# Shaping an antibody against a peptidase inhibitor

Our starting design is an antibody Fv that sits across a short helix and neighbouring loops of its target, an I78 family peptidase inhibitor from Caulobacteraceae.

Starting design: VH: QVQLVQSGAEVKKPGASVKVSCKASGYTFTGFAINWVRQAPGQGLEWMGWISPLSGKTNYAQKVQGRVTMTADTSTSTAYMDLRSLRSDDTAVYYCARSLGYYEDYYHSGMNVWGQGTTVTVSS VL: DIVMTQTPLSLSVTPGQPASISCKSSQSLLYSNGFSLLYWYLQKPGQPPQLLIYEVKFRDSGVPDRFSGSGSGTDFTLKISRVEAEDVGIYYCMQSRSTPPTFGQGTKVEIK

Target: MSADQCGAAELQYLIGKPRTEIPVPLHPGKRRVVCSTCAVTMDFAADRQTVVFDTDTGLIQSVKCG

Co-folded model of the target and the binder:
Amino acid sequence: MSADQCGAAELQYLIGKPRTEIPVPLHPGKRRVVCSTCAVTMDFAADRQTVVFDTDTGLIQSVKCG
Amino acid sequence: QVQLVQSGAEVKKPGASVKVSCKASGYTFTGFAINWVRQAPGQGLEWMGWISPLSGKTNYAQKVQGRVTMTADTSTSTAYMDLRSLRSDDTAVYYCARSLGYYEDYYHSGMNVWGQGTTVTVSS
Amino acid sequence: DIVMTQTPLSLSVTPGQPASISCKSSQSLLYSNGFSLLYWYLQKPGQPPQLLIYEVKFRDSGVPDRFSGSGSGTDFTLKISRVEAEDVGIYYCMQSRSTPPTFGQGTKVEIK
Repeated sequence: MSADQCGAAELQYLIGKPRTEIPVPLHPGKRRVVCSTCAVTMDFAADRQTVVFDTDTGLIQSVKCG
Repeated sequence: QVQLVQSGAEVKKPGASVKVSCKASGYTFTGFAINWVRQAPGQGLEWMGWISPLSGKTNYAQKVQGRVTMTADTSTSTAYMDLRSLRSDDTAVYYCARSLGYYEDYYHSGMNVWGQGTTVTVSS
Repeated sequence: DIVMTQTPLSLSVTPGQPASISCKSSQSLLYSNGFSLLYWYLQKPGQPPQLLIYEVKFRDSGVPDRFSGSGSGTDFTLKISRVEAEDVGIYYCMQSRSTPPTFGQGTKVEIK
């Protein structure tokens, strides 16, 4: 069980919704919103939200820290 | 259900001020910016500015800079647009509109939920 | 300011026939994430604008699949594959790539 340092647990309701419903984070911090076929950096940041949406539909697939 | 409900129509004389309210419901108010857009009779859409309810930051269109103040009251989930020194060419329907999802800066976002509009008529 | 130019400004369409609206921007709308910040709105008679398409091609919730968007850079198109009576209104493109966000002049679509 990983610690949720980025607040991803509170955003799981977004899965299946369009990325137009993603609110601004409660804490000033890092977020990246990337398509499922986008290139992303290989670095890990425990306090950064990574939100992946389907490139074709625009629907959110996952929200994780990283 | 996400909804923006605006205050009622106003009739004003030149030189007066108007303050239009926009009450949000059905979503986390601080999570999205509120834009203001106006439409003069028979004309297209003109963006006036936006406010972040989270930070209080604003950005105003040059045409209304100096005459407009946009505020947000997070305790009532209500945004306000105060337009001063009214002129006859300020006659328009004024809309509030919630931004689309978050980009790191608010001006790269479109709008997806609109209020019903507030007609402001400025006539002598 | 980025100027948005729509053509045509008016369309009269037989029900069930396709319609196509062009929108051209004076500057590229491409953002660092690889998407162009171009949006399509419909304003039905007596109503506020409603979002149809965000970022060129993504339909907003509840928008029928007869609406589709395409384009890149500076040239964008909205297509309605089969126009229905409820599609009547004024269509606007809008860019949010640069401040201020700007709208095209609108394209009035009506049924003949």

Numbering runs sequentially along each chain. Every structure here, and every verdict on whether binding rises, falls or holds, is computed rather than measured.

Heavy-chain G31, G101 and Y102 form backbone hydrogen bonds with target V24, T20 and I22, respectively. Heavy-chain R98 makes a salt bridge with target E21, and light-chain E55 makes one with target R19, with aromatic side chains packed nearby. Each trial alters the reference, the best design so far, beginning with this one.

## The heavy-chain loops at the target helix

Q: In trial 1, if I introduce heavy-chain K57N/L100F, does predicted binding go down?

A: No, it holds steady, and the reference stays. Heavy-chain position 57 has no lasting contact either way, and F100 rests on target T20 just as leucine does. The ring finds no new partner, while heavy-chain Y102 loses its backbone bond to target I22.

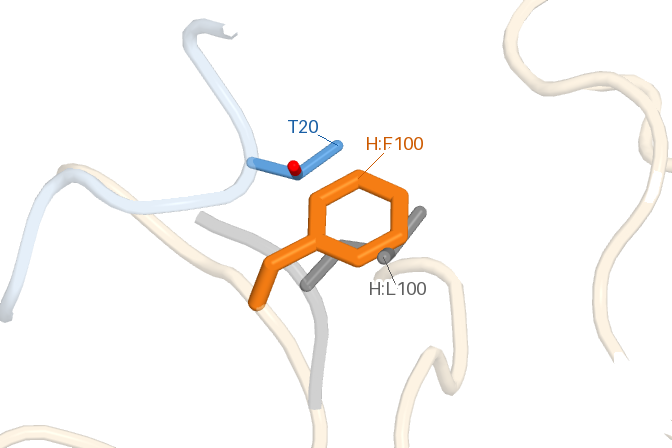
Heavy-chain L100F beside target T20, with the old side chain gray, the new one orange and the target blue. The close-ups each come from a single predicted structure, whose polar contacts are dashed; the description keeps to bonds found in a majority of the models.

Q: In trial 2, would heavy-chain F32Y/N112D likely compromise the hold on the target?

A: Yes, severely, by prediction. In the reference, heavy-chain F32 lies against target E21, I22 and P23, while heavy-chain N112 grazes target T20 and E21. The variant cannot be placed reliably. An aspartate near target E21 might be repelled, but this pair alone cannot assign blame.

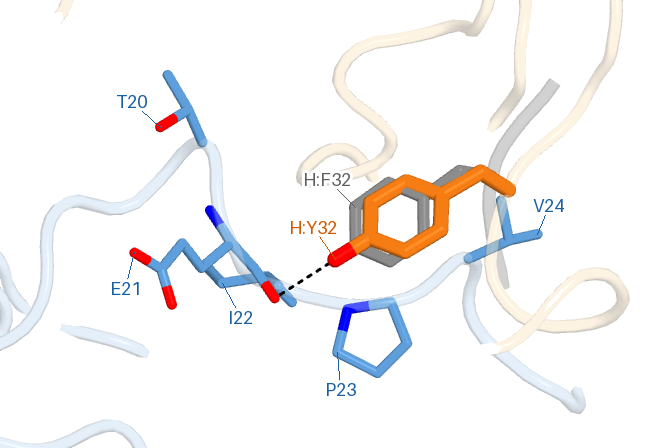
Heavy-chain F32Y with target T20 through V24.

Q: In trial 3, is the antibody a worse binder than the reference after heavy-chain F32Y alone?

A: Yes, it is predicted to bind worse. A single added hydroxyl on the ring covering target E21 to P23 leaves the placement uncertain. The decline is smaller than in trial 2, suggesting that heavy-chain N112D adds its own cost there.

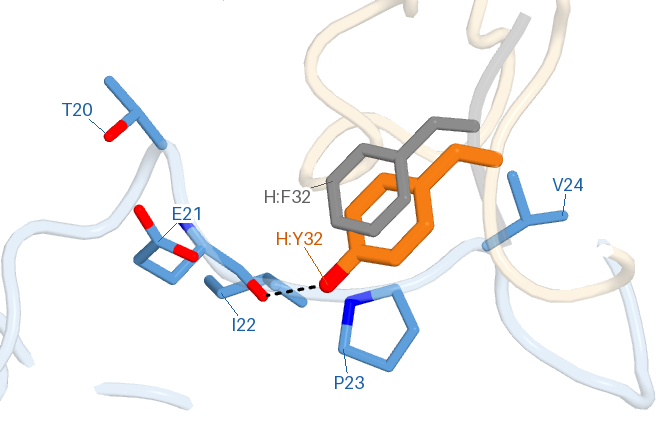
Heavy-chain F32Y near target E21, I22 and P23.

Q: For trial 4, what verdict describes the predicted binding consequence of heavy-chain Y102N?

A: None. Tyrosine's backbone bond to target I22 gives way to an asparagine that only brushes target R19, I22 and V33. The contacts do not explain why this costs so little. The reference is unchanged.

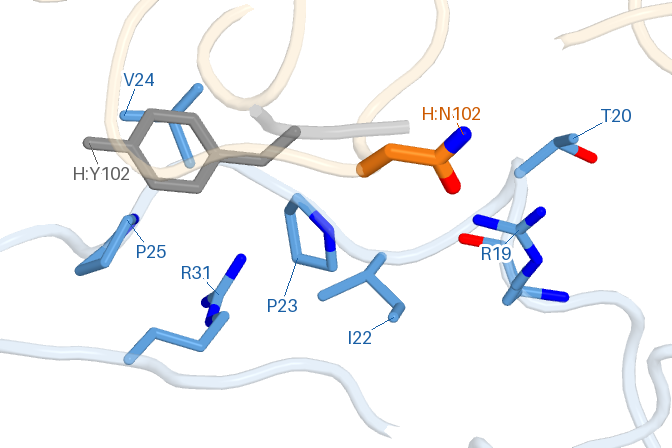
Heavy-chain Y102N among target R19, I22 and R31.

Q: In trial 5, does heavy-chain G101H with light-chain E55Q show enhanced affinity over the reference?

A: No, predicted affinity is greatly diminished, and no dependable pose emerges. The glycine bonds to the backbone of target T20, where histidine may not fit, and glutamine lacks the charge that pairs with target R19. Either change could be responsible.

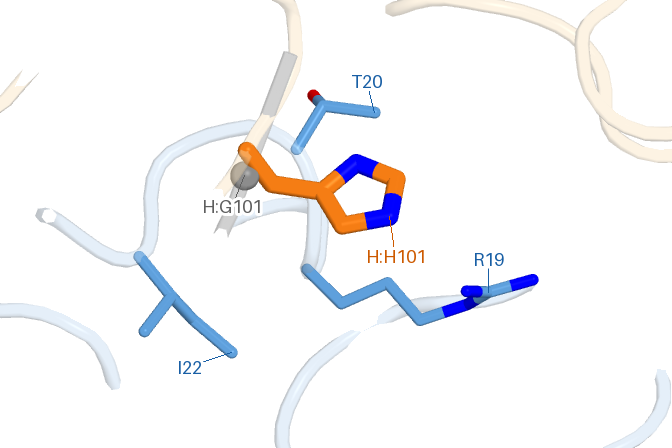
Heavy-chain G101H with target R19, T20 and I22.

Q: In trial 6, would you keep heavy-chain L100Y or drop it?

A: Keep it; modelled binding improves, and this becomes the reference. Tyrosine reaches target R19 as well as T20. Heavy-chain N112 now settles against target T20 and bonds to its backbone, and the backbone bond with target I22 passes from heavy-chain Y102 to G101. Since phenylalanine brings no gain in trial 1, the hydroxyl plausibly helps seat the ring.

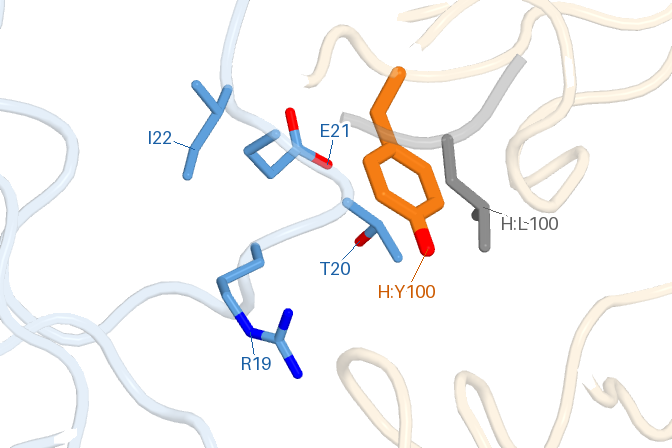
Heavy-chain L100Y beside target R19 through I22.

Q: In trial 7, if I introduce heavy-chain F32Y into this new reference, does binding go down?

A: Yes, it is predicted to drop. Tyrosine preserves the packing against target E21, I22 and P23 and even adds a hydrogen bond to the E21 backbone, so the contacts do not explain the loss. Perhaps taking the hydroxyl out of water costs more than that bond repays.

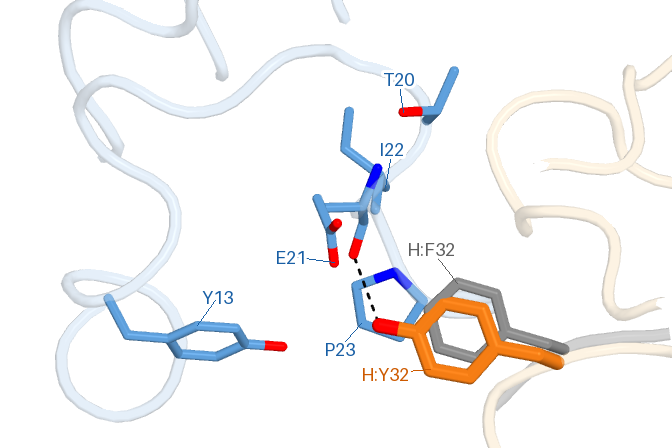
Heavy-chain F32Y with target Y13 and T20 through P23.

## Both chains around target R19 and F53

Q: In trial 8, would heavy-chain Y100L with light-chain F35Y/D60A likely loosen the hold?

A: Yes, a weaker hold is expected. With leucine back, heavy-chain position 100 loses target R19, and heavy-chain N112 lets go of target T20. Light-chain A60 gives up aspartate's hydrogen bond and packing with that same threonine, while light-chain Y35 still meets target F53. The losses around the helix are the likeliest cause.

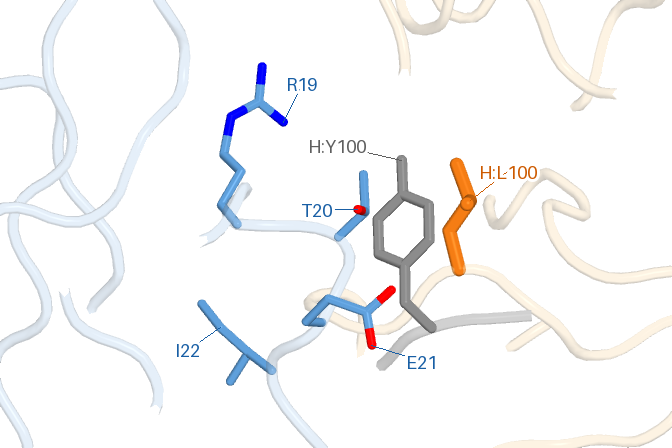
Heavy-chain Y100L beside target R19 through I22.

Q: In trial 9, does heavy-chain S109Y with light-chain F58W make a worse binder than the reference?

A: No, it is predicted to bind better, and both changes carry forward. Light-chain F58 covers target T57 and G58; the larger tryptophan also spans target R19 and F53 and bonds to the T55 backbone. Heavy-chain Y102 gains contacts with target I22 and R31. Heavy-chain position 109 has no stable contact before or after, so tryptophan is the likelier contributor, though it is not tested alone.

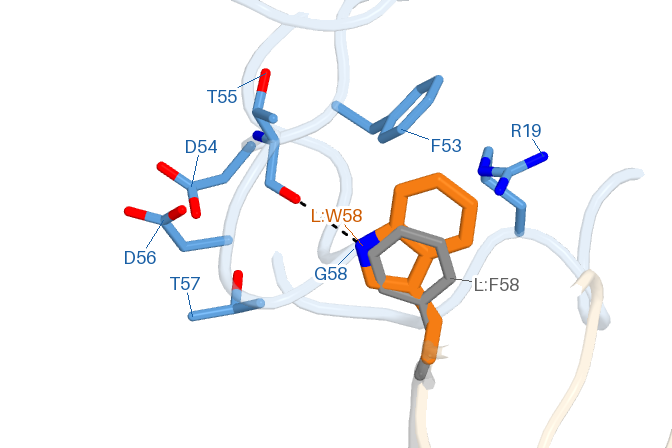
Light-chain F58W with target R19 and F53 through G58.

Q: For trial 10, what verdict sums up the predicted effect of heavy-chain Y102Q with light-chain E55W?

A: Decline. It is a large one, with no trustworthy pose. In the reference, heavy-chain Y102 hydrogen-bonds to target R19 and lies against R19, I22 and V33, while light-chain E55 pairs with that arginine's charge. Asparagine is tolerated at heavy-chain position 102 in trial 4, which casts suspicion on removing the salt bridge, although the reference has since changed.

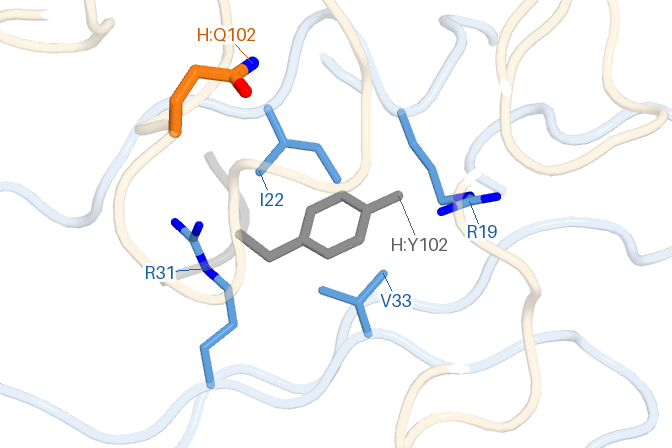
Heavy-chain Y102Q laid onto the reference pose, with target R19, I22, R31 and V33.

Q: In trial 11, does heavy-chain F32N/G101T with light-chain F35L enhance affinity?

A: No, computed affinity falls sharply, and the antibody finds no convincing placement. The changes remove the rings lying on target E21 to P23 and on target F53. They also put a branched side chain where glycine bonds to the backbone of target I22. Lost packing and crowding are both plausible, and we cannot separate them.

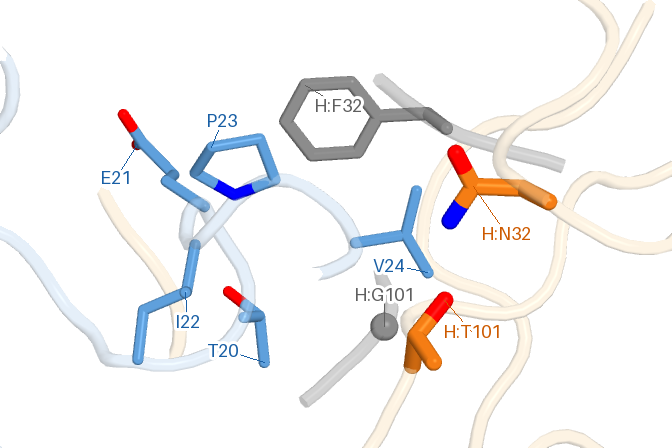
Heavy-chain F32N/G101T with target T20 through V24.

Q: In trial 12, would you keep light-chain W58Q or drop it?

A: Drop it; predicted binding suffers badly. Glutamine retains the hydrogen bond to the backbone of target T55 but loses the packing on target R19, F53, T57 and G58. Other contacts go too, including that of heavy-chain Y100 with target R19. This single change suggests that the broad ring supplies something the hydrogen bond alone cannot.

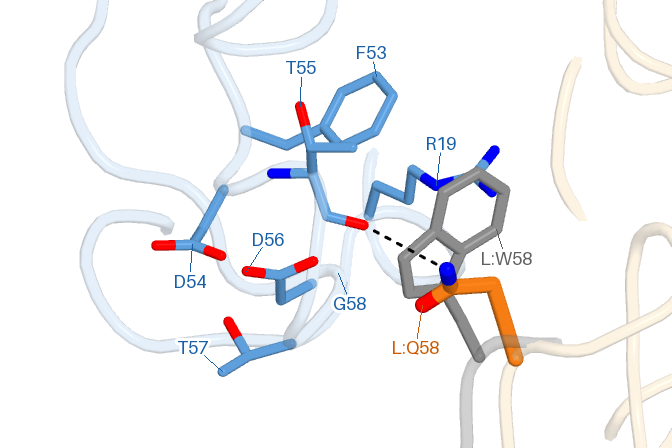
Light-chain W58Q with target R19 and F53 through G58.

Q: In trial 13, if I introduce heavy-chain Y103F with light-chain S61T, does binding go down?

A: No, it is predicted to hold steady, so the reference stays. Heavy-chain F103 remains against target R31 but loses target R32 and the bond to the V33 backbone. Light-chain position 61 skims target P18 either way. The tyrosine's hydrogen bond appears dispensable.

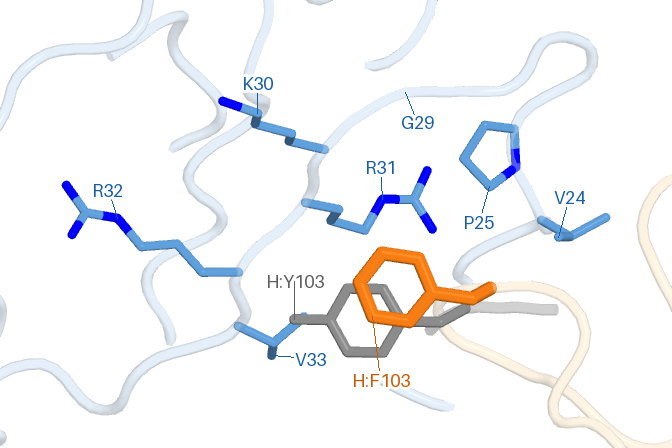
Heavy-chain Y103F near target R31, R32 and V33.

Q: In trial 14, would heavy-chain Y100F with light-chain W58F/D60A likely compromise the hold?

A: Yes, the modelled hold weakens greatly. Heavy-chain F100 loses target R19. Light-chain F58 keeps the packing but, lacking tryptophan's ring NH, cannot bond to target T55. Light-chain A60 releases target T20, and light-chain Y54 loses its packing on target P18 and its bond to the R19 backbone. Each change removes a polar group, and the costs may accumulate.

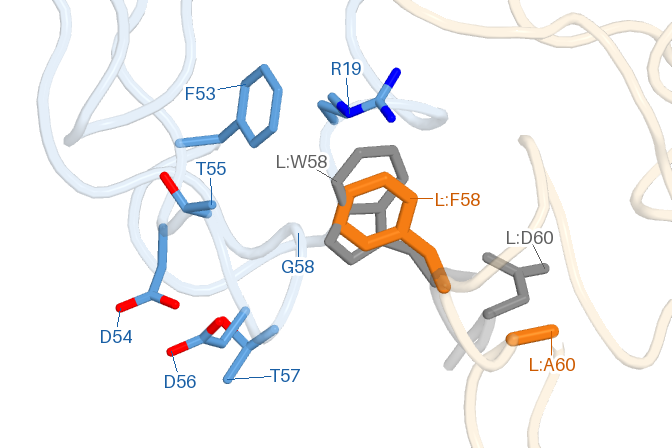
Light-chain W58F/D60A with target R19 and F53 through G58.

## The target loops and the rim of the interface

Q: In trial 15, is the antibody a worse binder after heavy-chain T30I/F32T with light-chain Y54F?

A: Yes, it is predicted to bind worse. Heavy-chain T32 gives up the ring's packing and merely grazes target V24, light-chain F54 loses the bonds to the backbone of target R19 and G58, and heavy-chain I30 finds no steady partner. The pose shifts, bringing heavy-chain T28 onto target V24 and L26 but breaking the E21 salt bridge and the V24 backbone bond. The new contacts apparently do not compensate.

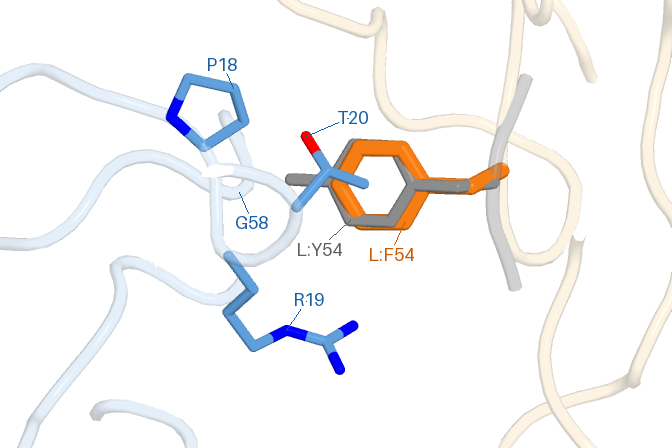
Light-chain Y54F with target P18, R19, T20 and G58.

Q: For trial 16, what verdict captures the predicted effect of heavy-chain T30I/E104S with light-chain R97L?

A: Improvement. All three changes enter the reference. Heavy-chain I30, unlike the threonine, rests against target L26, and heavy-chain L54 joins it in a small hydrophobic cluster. Heavy-chain position 104 trades a glancing touch on target V24 for one on P25, and light-chain position 97 stays unengaged. The cluster is a plausible explanation, though no change is isolated.

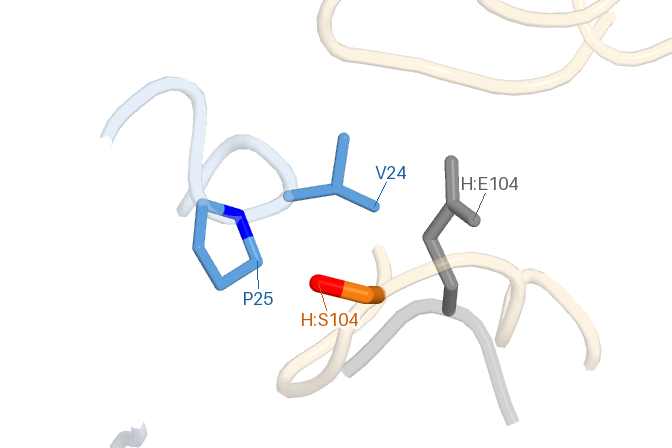
Heavy-chain E104S near target V24 and P25.

Q: In trial 17, does heavy-chain Y103W with light-chain W58L show enhanced affinity over the reference?

A: No, expected affinity is much diminished, and the pose is unresolved. Heavy-chain Y103 only skirts target V24, P25 and R31 in this reference, whereas light-chain W58 is extensively engaged. Leucine offers neither its broad face nor its hydrogen bond, a loss consistent with trial 12, though added bulk at heavy-chain position 103 may also hurt.

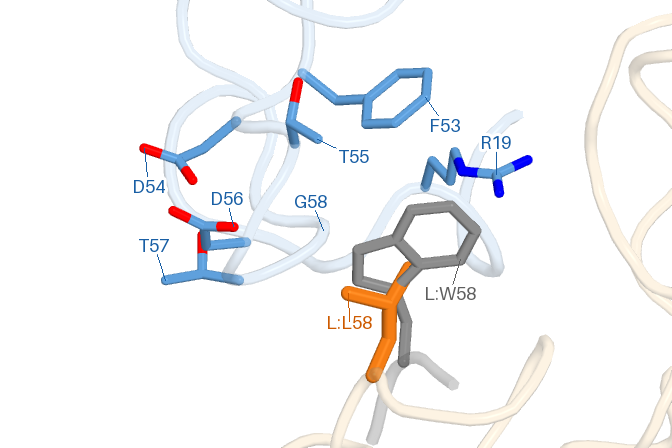
Light-chain W58L with target R19 and F53 through G58.

Q: In trial 18, would you keep light-chain S32E/P101H or drop it?

A: Keep it; predicted binding improves, making this the reference. Neither position has a lasting contact with the target before or after. Heavy-chain Y100 gains packing against target I22, which hints at an indirect adjustment, but the contacts do not show how it arises.

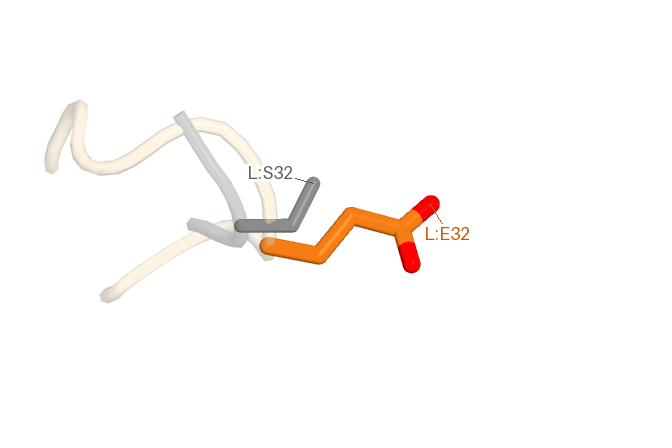
Light-chain S32E, with no target residue close enough to draw.

## The interface as a whole

The design from trial 18 is the best overall, with a confidently modelled interface and far better predicted binding than the start. It carries heavy-chain T30I/L100Y/E104S/S109Y and light-chain S32E/F58W/R97L/P101H.

Final design: VH: QVQLVQSGAEVKKPGASVKVSCKASGYTFIGFAINWVRQAPGQGLEWMGWISPLSGKTNYAQKVQGRVTMTADTSTSTAYMDLRSLRSDDTAVYYCARSYGYYSDYYHYGMNVWGQGTTVTVSS VL: DIVMTQTPLSLSVTPGQPASISCKSSQSLLYENGFSLLYWYLQKPGQPPQLLIYEVKWRDSGVPDRFSGSGSGTDFTLKISRVEAEDVGIYYCMQSLSTPHTFGQGTKVEIK

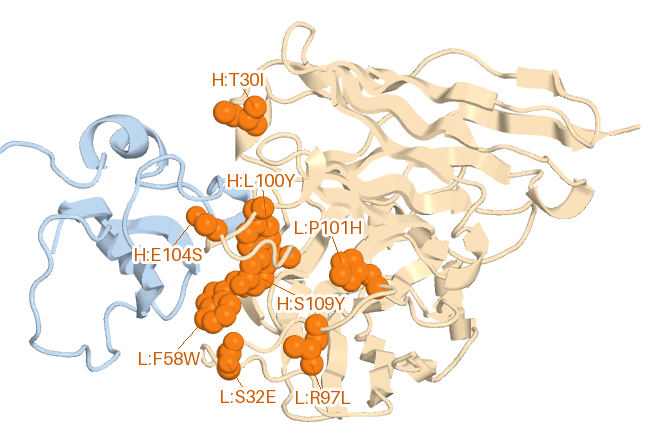
The final complex, with the target pale blue, the antibody pale orange and side chains that differ from the start as orange spheres.

What does this target want? Around its R19 and T20, the predictions favor aromatic side chains that also carry a polar group: tyrosine at heavy-chain 100 and light-chain 54, and tryptophan at light-chain 58, reaching across target F53 to G58. Against target E21 to P23, they favor plain phenylalanine at heavy-chain 32. Hydrophobic heavy-chain I30 and L54 appear to suit target L26.

The favored designs also keep the polar partners: light-chain E55 for target R19, heavy-chain R98 for target E21, and light-chain D60 and heavy-chain N112 for target T20. Heavy-chain G31 and G101 bond directly to the target backbone.

The predictions argue most directly against tyrosine at heavy-chain 32 and against giving up the tryptophan at light-chain 58. Combined changes also caution against a side chain at heavy-chain 101, an acid at heavy-chain 112, and removing the acids at light-chain 55 and 60. Heavy-chain 102 and 103 seem more forgiving, each tolerating one of the replacements tried.